Replacements in an antibody Fv modelled against a Coriobacteriia response regulator

A histidine in a short loop between two helices marked the site studied here, and both antibody chains met it in the starting model. The target was a response regulator transcription factor from Coriobacteriia, possibly a single domain of it. All structures and binding effects below were predicted by computation, not measured in a laboratory.

Target sequence: MPHRGAYYGLTEREIDVMHLFATGRTAARVREELVISAGTVNTHALHIYQKMDVHSRQELIEKVAAADLDAMVR

Starting Fv: VH: QVQLVQSGAEVKKPGSSVKVSCKASGYTFTDYFIHWVRQAPGQGLEWMGWIDPAYDIIQYNEKFKGRVTITADKSTSTAYMELSSLRSEDTAVYYCARINTYDAYWGQGTTVTVSS VL: DIQMTQSPSSLSASVGDRVTITCKASQNINNRLAWYQQKPGKAPKSLISSATSLQSGVPSRFSGSGSGTDFTLTISSLQPEDFATYFCQQYGNLPYTFGQGTKVEIK

Co-folded model of the target and the binder:
């Protein structure tokens, strides 16, 4: 089963944005890859940060890496 | 050594604007959010918003709807908070802070006095 | 808006005392609670995040407990440098809000 819904209650679109941010994509690249507006990227990012209890970009990267590693081990 | 150094005190008239700066040093500026918090004289703290400077992702306190603008300049590692249409109740000390789960660093504060 | 109510509003204590400050949220905020210390004329200092997680460089005599709506900050043995005002802050719901503060004074 994918981790996506188990990760902090994120929607599928929010999970897509989360992974692109964690891999160093710019906001512009995220808009292009997901074919969404700048306002939509901003809204998704805010929900991700709140739902994941993220207070820095480094915390986002760490939490995504830990979650992805756990998925691979299972 | 992480430092946040804020711009100096300001005296403003009602209806004008103020822009407070917060220069960060001692770390990679784009790796951490910057929060803005204010404190009116003799009162508690009030959260105004935060910015993720890597992407200019900004969360505002809706109380300040349309009056607050938070920005960051990556080239100078400086965050800004601008409050417009000032009222006397905006008289406060304004702080920037780099806060996460593990540590926090606060600017020295910027006193803004709004009086006619 | 979520109201954060601290108790007591002030207290007097001696060096070495165990001090307990409580913070009650008007709605469930899970563990999204932070504690701050502030001395007159100074910026706040962050003590605790996520209700129980001690911030870097904060002495181990400080501890946080609770979840949901009821939270406690404990100072196990009060030191001279701990006389200050303490605030709780919720970040579980927008806008983030602070308690009114608890002033800890020398007896």
């Amino acid at each position: 089963m994918p981790h996506r819904g188990a990760y902090y209650g994120l929607t599928e679109r929010e999970i897509d944005v989360m992974h692109l941010f964690a891999t160093g994509r710019t906001a512009a690249r995220v808009r292009e890859e997901l074919v969404i507006s700048a306002g939509t990227v901003n809204t998704h990012a805010l929900h991700i940060y709140q739902k994941m209890d993220v207070h820095s970009r480094q915390e986002l990267i760490e939490k995504v890496a830990a979650a992805d590693l756990d998925a691979m081990v299972r | 050594q992480v430092q946040l150094v804020q711009s100096g005190a300001e005296v403003k008239k009602p209806g004008s604007s103020v822009k407070v700066s917060c220069k960060a040093s001692g770390y990679t500026f784009t790796d951490y959010f910057i929060h803005w918090v204010r404190q009116a004289p003799g009162q508690g703290l009030e959260w105004m918003g935060w910015i993720d400077p890597a992407y200019d992702i900004i969360q505002y306190n809706e109380k300040f709807k349309g009056r607050v603008t938070i920005t960051a300049d990556k080239s100078t590692s400086t965050a800004y908070m601008e409050l417009s249409s000032l009222r006397s109740e905006d008289t406060a000390v304004y702080y920037c802070a780099r806060i996460n789960t593990y540590d926090a660093y606060w600017g020295q504060g910027t006193t803004v006095t709004v009086s006619s | 808006d979520i109201q954060m109510t601290q108790s007591p509003s002030s207290l007097s204590a001696s060096v070495g005392d165990r001090v307990t400050i409580t913070c009650k949220a008007s709605q469930n905020i899970n563990n999204r609670l932070a504690w701050y210390q502030q001395k007159p004329g100074k910026a706040p200092k962050s003590l605790i995040s996520s209700a129980t997680s001690l911030q870097s460089g904060v002495p181990s005599r400080f501890s946080g407990s609770g979840s949901g709506t009821d939270f406690t900050l404990t100072i196990s043995s009060l030191q001279p440098e701990d006389f200050a005002t303490y605030f709780c802050q919720q970040y579980g719901n927008l806008p983030y809000t602070f308690g009114q503060g608890t002033k800890v004074e020398i007896k």

Numbering is sequential along each chain and follows no antibody scheme. Binder residues are labelled heavy or light, and unlabelled residues belong to the target. Each variant was compared with the parent sequence, meaning the best design up to that point.

Variant 1. Heavy F33L+D52A+Y55T+I58F altered CDR-H1 and CDR-H2. Heavy F33 had rested on Y49 and V54 to S56, heavy D52 had hydrogen-bonded to Y49, heavy Y55 had covered F21 and R25 to A27, and heavy I58 had grazed N42 and L46. Per the model, binding moved sharply downward. No reliable pose emerged, though removing two aromatic rings plausibly cost packing surface.

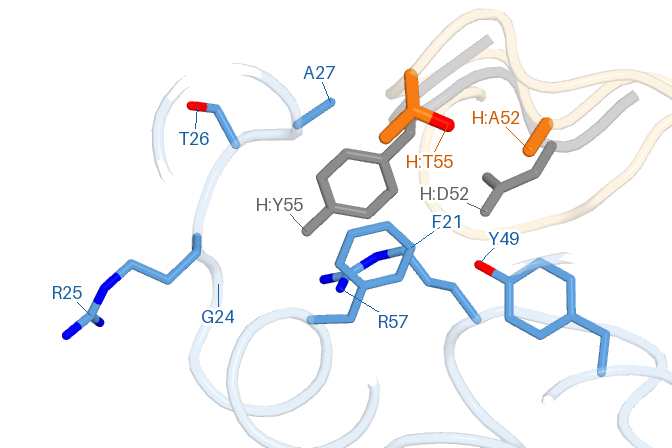
Heavy Y55T+D52A, laid onto the earlier pose near target F21, R25 and Y49, with old side chains gray, new ones orange and target residues blue. In every panel, a dashed line is a polar contact in that particular model; the text counts only contacts that most of the models share.

Variant 2. Heavy D31Y+Y32N+F33I+Y102M replaced three consecutive CDR-H1 residues, which had spanned Y49 and V54 to Q58, and a CDR-H3 tyrosine that skirted E59 and E62. With the parent sequence as baseline, the set greatly lowered predicted affinity. The binder could not be placed with confidence. Loss of the ring at heavy 33 was again one candidate cause.

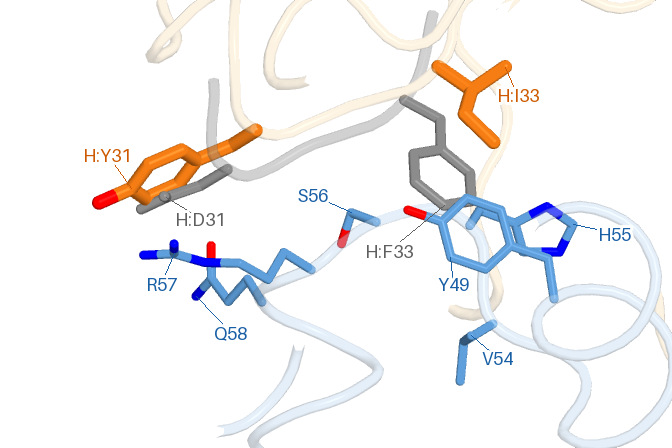
Heavy F33I+D31Y with target Y49 and V54 to Q58.

Variant 3. In heavy D31Q+T101I, the aspartate had formed a backbone hydrogen bond with R57 and leaned on Q58, while the CDR-H3 threonine had hydrogen-bonded to E59. The computed effect on binding was detrimental. The pose was uncertain, but isoleucine lacks a hydroxyl and may have suited the E59 carboxylate poorly.

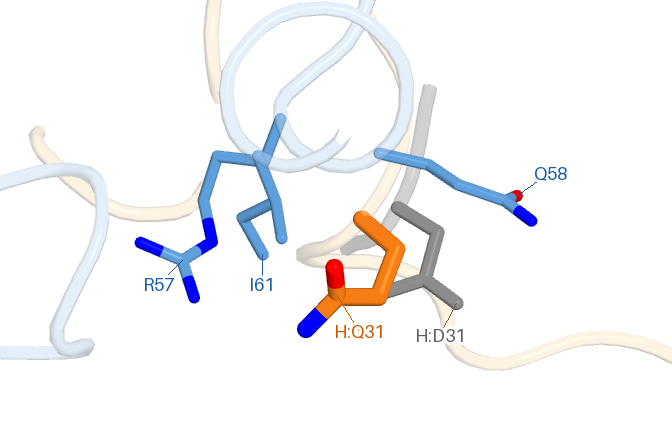
Heavy D31Q with target R57, Q58 and I61.

Variant 4. Heavy F33L+I57G+N100I was combined with light R32N. Heavy F33 and heavy N100 had touched H55, heavy I57 had nestled among F21, N42, A45, L46 and Y49, and light R32 had made a salt bridge with D53. The model flagged this variant as probably far looser than the parent sequence. It gave no dependable pose, and the simultaneous loss of nonpolar bulk and a charge pair left several possible explanations.

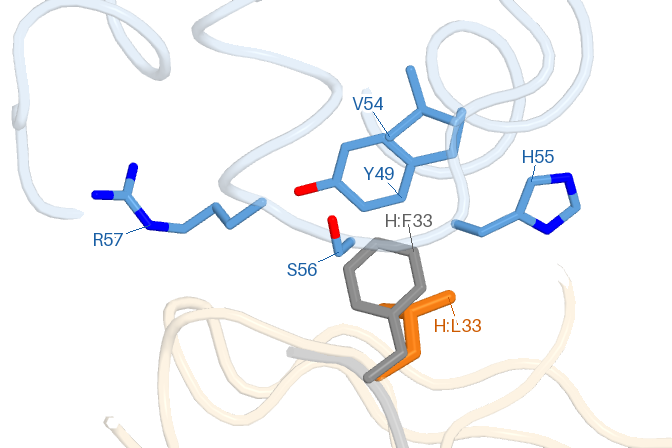
Heavy F33L, laid onto the earlier pose beside target Y49 and V54 to R57.

Variant 5. Heavy D31Q+F33W changed the CDR-H1 residues facing R57 and Q58 and the surface formed by Y49, V54, H55 and S56. The binder was expected to bind more tightly, and this became the parent sequence. Heavy W33 kept the same partners, heavy Q31 packed against R57 and added a backbone hydrogen bond with Q58, and light Y96 gained a hydrogen bond to H55. The broader indole may have covered this surface better, although neither replacement was tested alone.

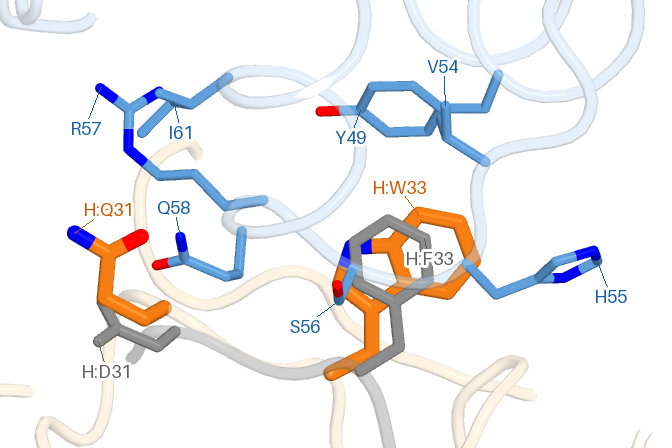
Heavy F33W+D31Q with target Y49, V54 to Q58 and I61.

Variant 6. Heavy Y55F+T101L+Y102A was joined by light Y96R. Heavy Y55 had hydrogen-bonded to the R25 backbone, heavy T101 and heavy Y102 had engaged E59, and light Y96 had bonded to H55. The binder ended up binding worse in the prediction. Heavy F55 retained its packing without the hydrogen bond, heavy L101 held only the backbone bond to E59, and heavy A102 and light R96 scarcely reached the target. These polar losses may have added up.

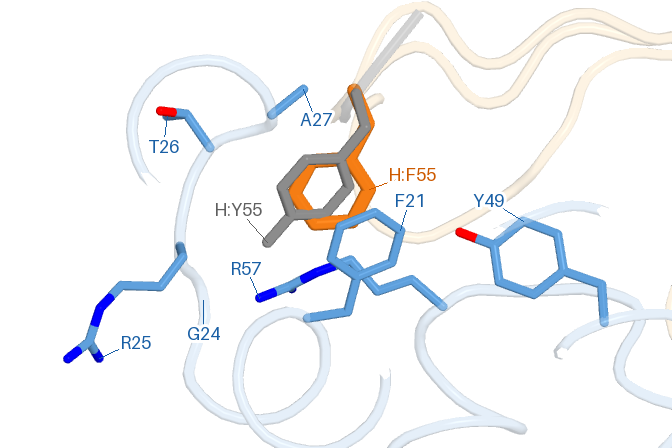
Heavy Y55F with target F21, G24 to A27, Y49 and R57.

Variant 7. Light R32K exchanged a CDR-L1 arginine that paired with D53 but also lay near the positive K63. Modelled binding moved neither up nor down, and the parent sequence stayed. Lysine preserved the salt bridge and avoided K63, suggesting that either cation served and that the repulsion mattered little.

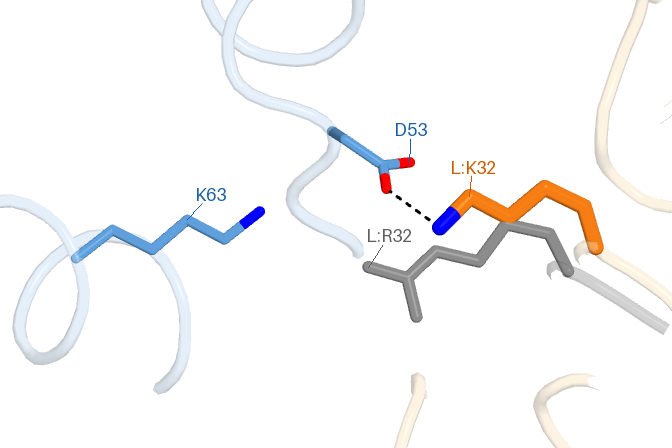
Light R32K with target D53 and K63.

Variant 8. Heavy A54Q+I58L involved a CDR-H2 alanine just within reach of R57 and an isoleucine whose backbone bonded to N42. Relative to the parent sequence, the pair lowered computed affinity. Heavy L58 kept its bond and heavy Q54 found the G24 backbone, but CDR-H1 lost contacts with R57 and Q58. The longer glutamine may have nudged the binder away from those residues.

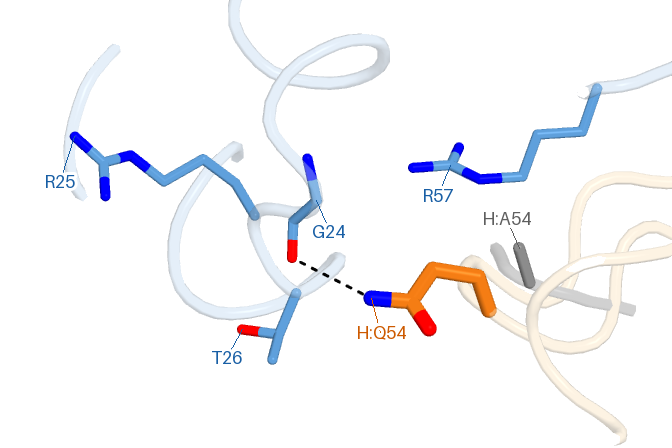
Heavy A54Q with target G24, R25, T26 and R57.

Variant 9. Heavy I57L replaced a CDR-H2 side chain enclosed by F21, V41, N42, A45, L46 and Y49. The predicted effect was strongly detrimental. No trustworthy pose remained. Because leucine differs from isoleucine only in where it branches, this largely nonpolar patch appeared to select for shape as well as hydrophobicity.

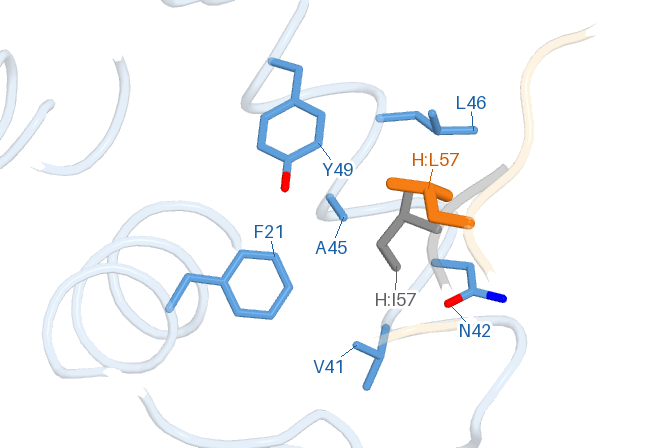
Heavy I57L with target F21, V41, N42, A45, L46 and Y49.

Variant 10. Heavy Y55I replaced the tyrosine that lay across F21, R25, T26 and A27 and bonded to the R25 backbone. It was flagged computationally as probably much tighter and became the parent sequence. Heavy I55 packed against F21 and G24 to T26, and formed a backbone-to-backbone hydrogen bond with A27. Heavy Y32 gained a bond to Q58, heavy A54 met R57 and heavy I57 reached A27, while a few contacts, including the bond from heavy D52 to Y49, disappeared. A compact hydrophobic side chain probably let CDR-H2 settle closer to the target loop.

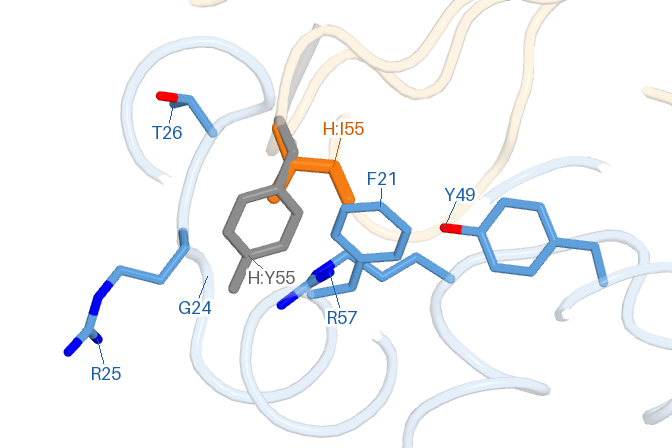
Heavy Y55I, with the old binder laid onto the new pose, beside target F21, G24 to T26, Y49 and R57.

Variant 11. Heavy I57N + light Y96F altered the isoleucine now resting on F21, A27 and A45 and the CDR-L3 tyrosine bonded to H55. The binder was expected to bind far less tightly. Heavy N57 hydrogen-bonded to N42 and Y49 but left the nonpolar patch, and light F96 only brushed H55. The new polar bonds apparently did not repay the lost packing, though the two replacements were not separated.

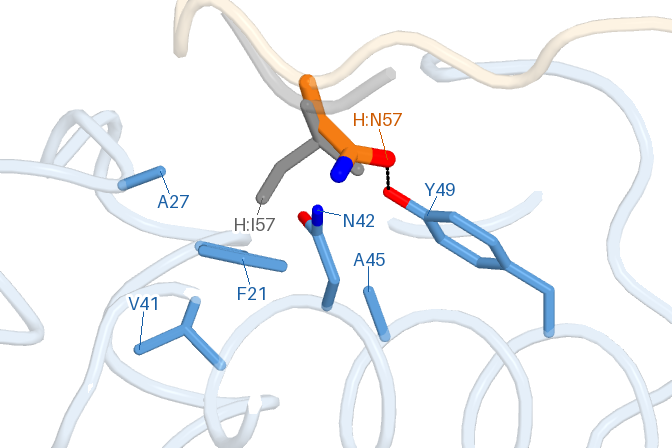
Heavy I57N with target F21, A27, V41, N42, A45 and Y49.

Variant 12. Heavy Q59L replaced a CDR-H2 glutamine that bonded to the N42 backbone and touched L46. In the model, the binder ended up binding about as well as before, so the glutamine was retained. Leucine packed against both residues, and light L94 gained a backbone bond to Q50, perhaps offsetting the lost hydrogen bond.

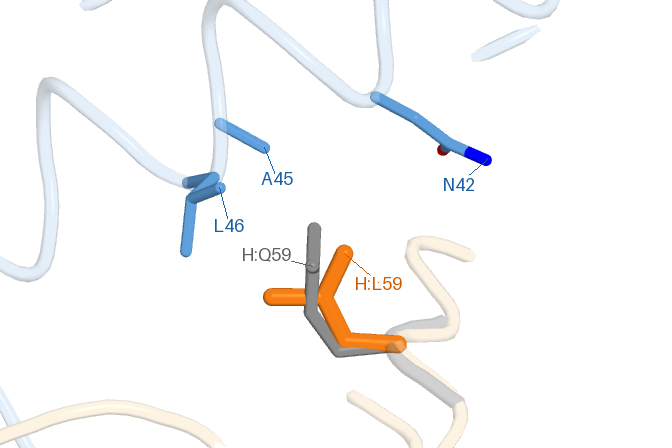
Heavy Q59L with target N42, A45 and L46.

Variant 13. Light R32K was applied to the newer parent sequence, where the arginine still paired with D53 near K63. Predicted binding showed no clear shift, and the replacement was not adopted. Lysine maintained both the packing and the salt bridge with D53, again implying that the two cations were interchangeable.

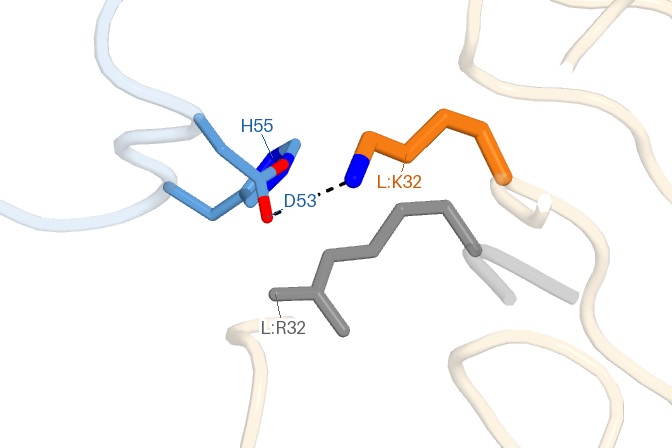
Light R32K with target D53 and H55.

Variant 14. Heavy W33F+A54V+Y102H was combined with light Y91F. The original residues had contacted, respectively, Y49 and V54 to S56, then R57, E59 and H55. The set kept modelled affinity at baseline and was not carried forward. Both phenylalanines stayed on H55 and heavy V54 on R57, while heavy H102 made no stable contact. Heavy T101 lost its bonds to E59, but heavy D52 gained bonds to Y49 and R57, which may have compensated.

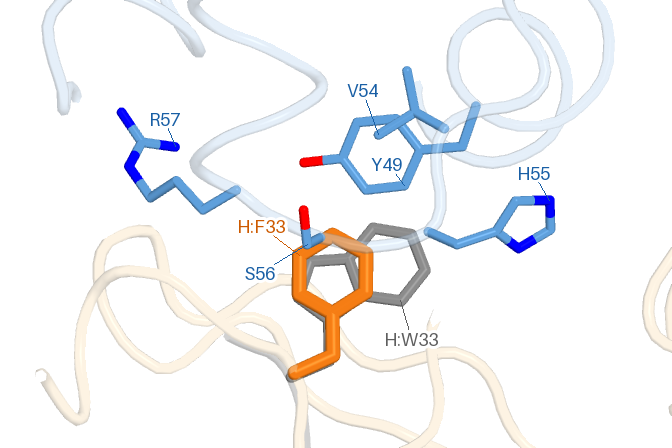
Heavy W33F with target Y49 and V54 to R57.

Variant 15. Light N93D+Y96H changed two CDR-L3 residues that had hydrogen-bonded to Q50 and H55, respectively. The computed effect was neutral, leaving the parent sequence in place. Both bonds vanished, suggesting that they contributed little and that heavy I57N was the likelier cause of the drop in variant 11.

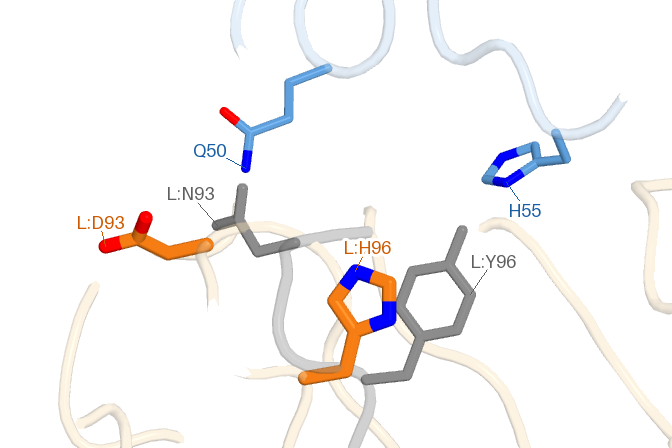
Light N93D+Y96H with target Q50 and H55.

Variant 16. Heavy Y32Q+T101S was paired with light Y91F+N93T. The old residues had hydrogen-bonded to Q58, E59, H55 and Q50, in that order, and heavy Y32 had also leaned on S56. The prediction flagged the variant as probably tighter, making it the parent sequence. Heavy Q32, heavy S101 and light T93 each kept a hydrogen bond to the same partner, and light F91 still packed against H55. Heavy D52 gained a salt bridge with R57, and heavy I58 a backbone bond to N42. Smaller side chains may have eased the fit, but no single replacement could be credited.

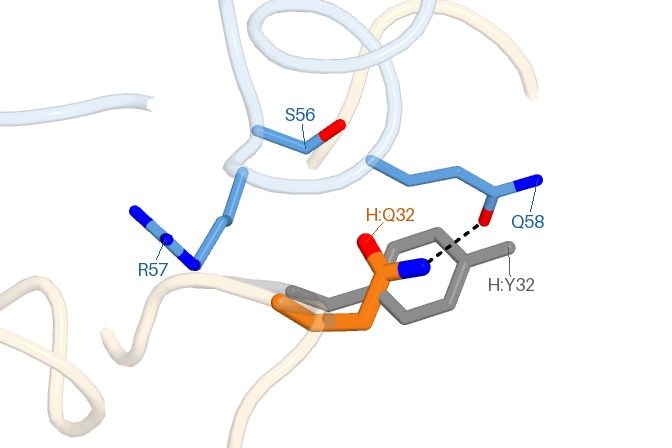
Heavy Y32Q with target S56, R57 and Q58.

Variant 17. Heavy I99S replaced a CDR-H3 isoleucine in marginal contact with H55. The binder was expected to bind just as tightly, and the isoleucine was kept. Serine was equally peripheral, which probably explained the tolerance, although the bond between heavy I58 and N42 lapsed.

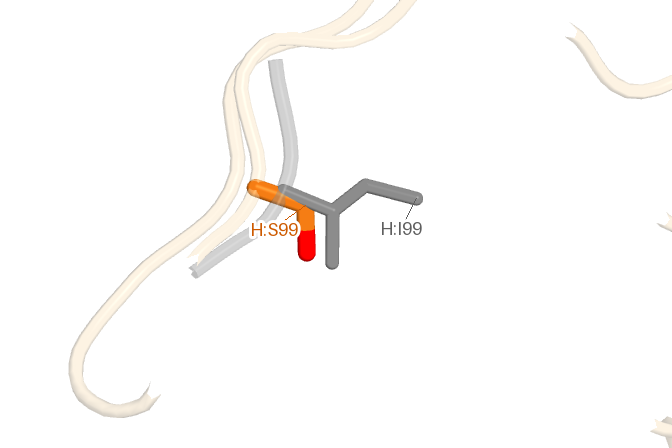
Heavy I99S, with no target residue close enough to be drawn.

The best design overall was variant 16, carrying heavy D31Q+Y32Q+F33W+Y55I+T101S and light Y91F+N93T. It had a confidently modelled interface and was predicted to bind far better than the starting Fv.

Final Fv: VH: QVQLVQSGAEVKKPGSSVKVSCKASGYTFTQQWIHWVRQAPGQGLEWMGWIDPAIDIIQYNEKFKGRVTITADKSTSTAYMELSSLRSEDTAVYYCARINSYDAYWGQGTTVTVSS VL: DIQMTQSPSSLSASVGDRVTITCKASQNINNRLAWYQQKPGKAPKSLISSATSLQSGVPSRFSGSGSGTDFTLTISSLQPEDFATYFCQQFGTLPYTFGQGTKVEIK

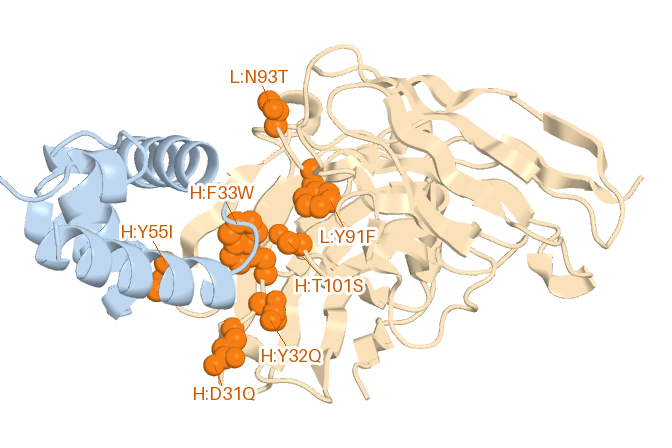
The final complex, with the target pale blue, the binder pale orange and side chains differing from the start shown as orange spheres.

The predictions favored an interface anchored by nonpolar packing. Isoleucine suited heavy 55, against F21 and the G24 to T26 loop, and heavy 57, against F21, A27 and A45. An aromatic ring, tryptophan or phenylalanine, suited heavy 33 over Y49 and V54 to S56, with another at light 91 against H55. Around this core, the favored design placed glutamines at heavy 31 and 32 by R57 and Q58, aspartate at heavy 52 opposite R57, a small hydroxyl at heavy 101 for E59, and a cation at light 32 for D53. Heavy 59 and 99 and light 93 and 96 tolerated some change.

The clearest thing to avoid, on these predictions, was any departure from isoleucine at heavy 57, even to leucine. Aliphatic residues at heavy 33, bulky hydrophobic ones at heavy 101 and glutamine at heavy 54 also appeared only in variants with weaker predicted binding, though always alongside other replacements.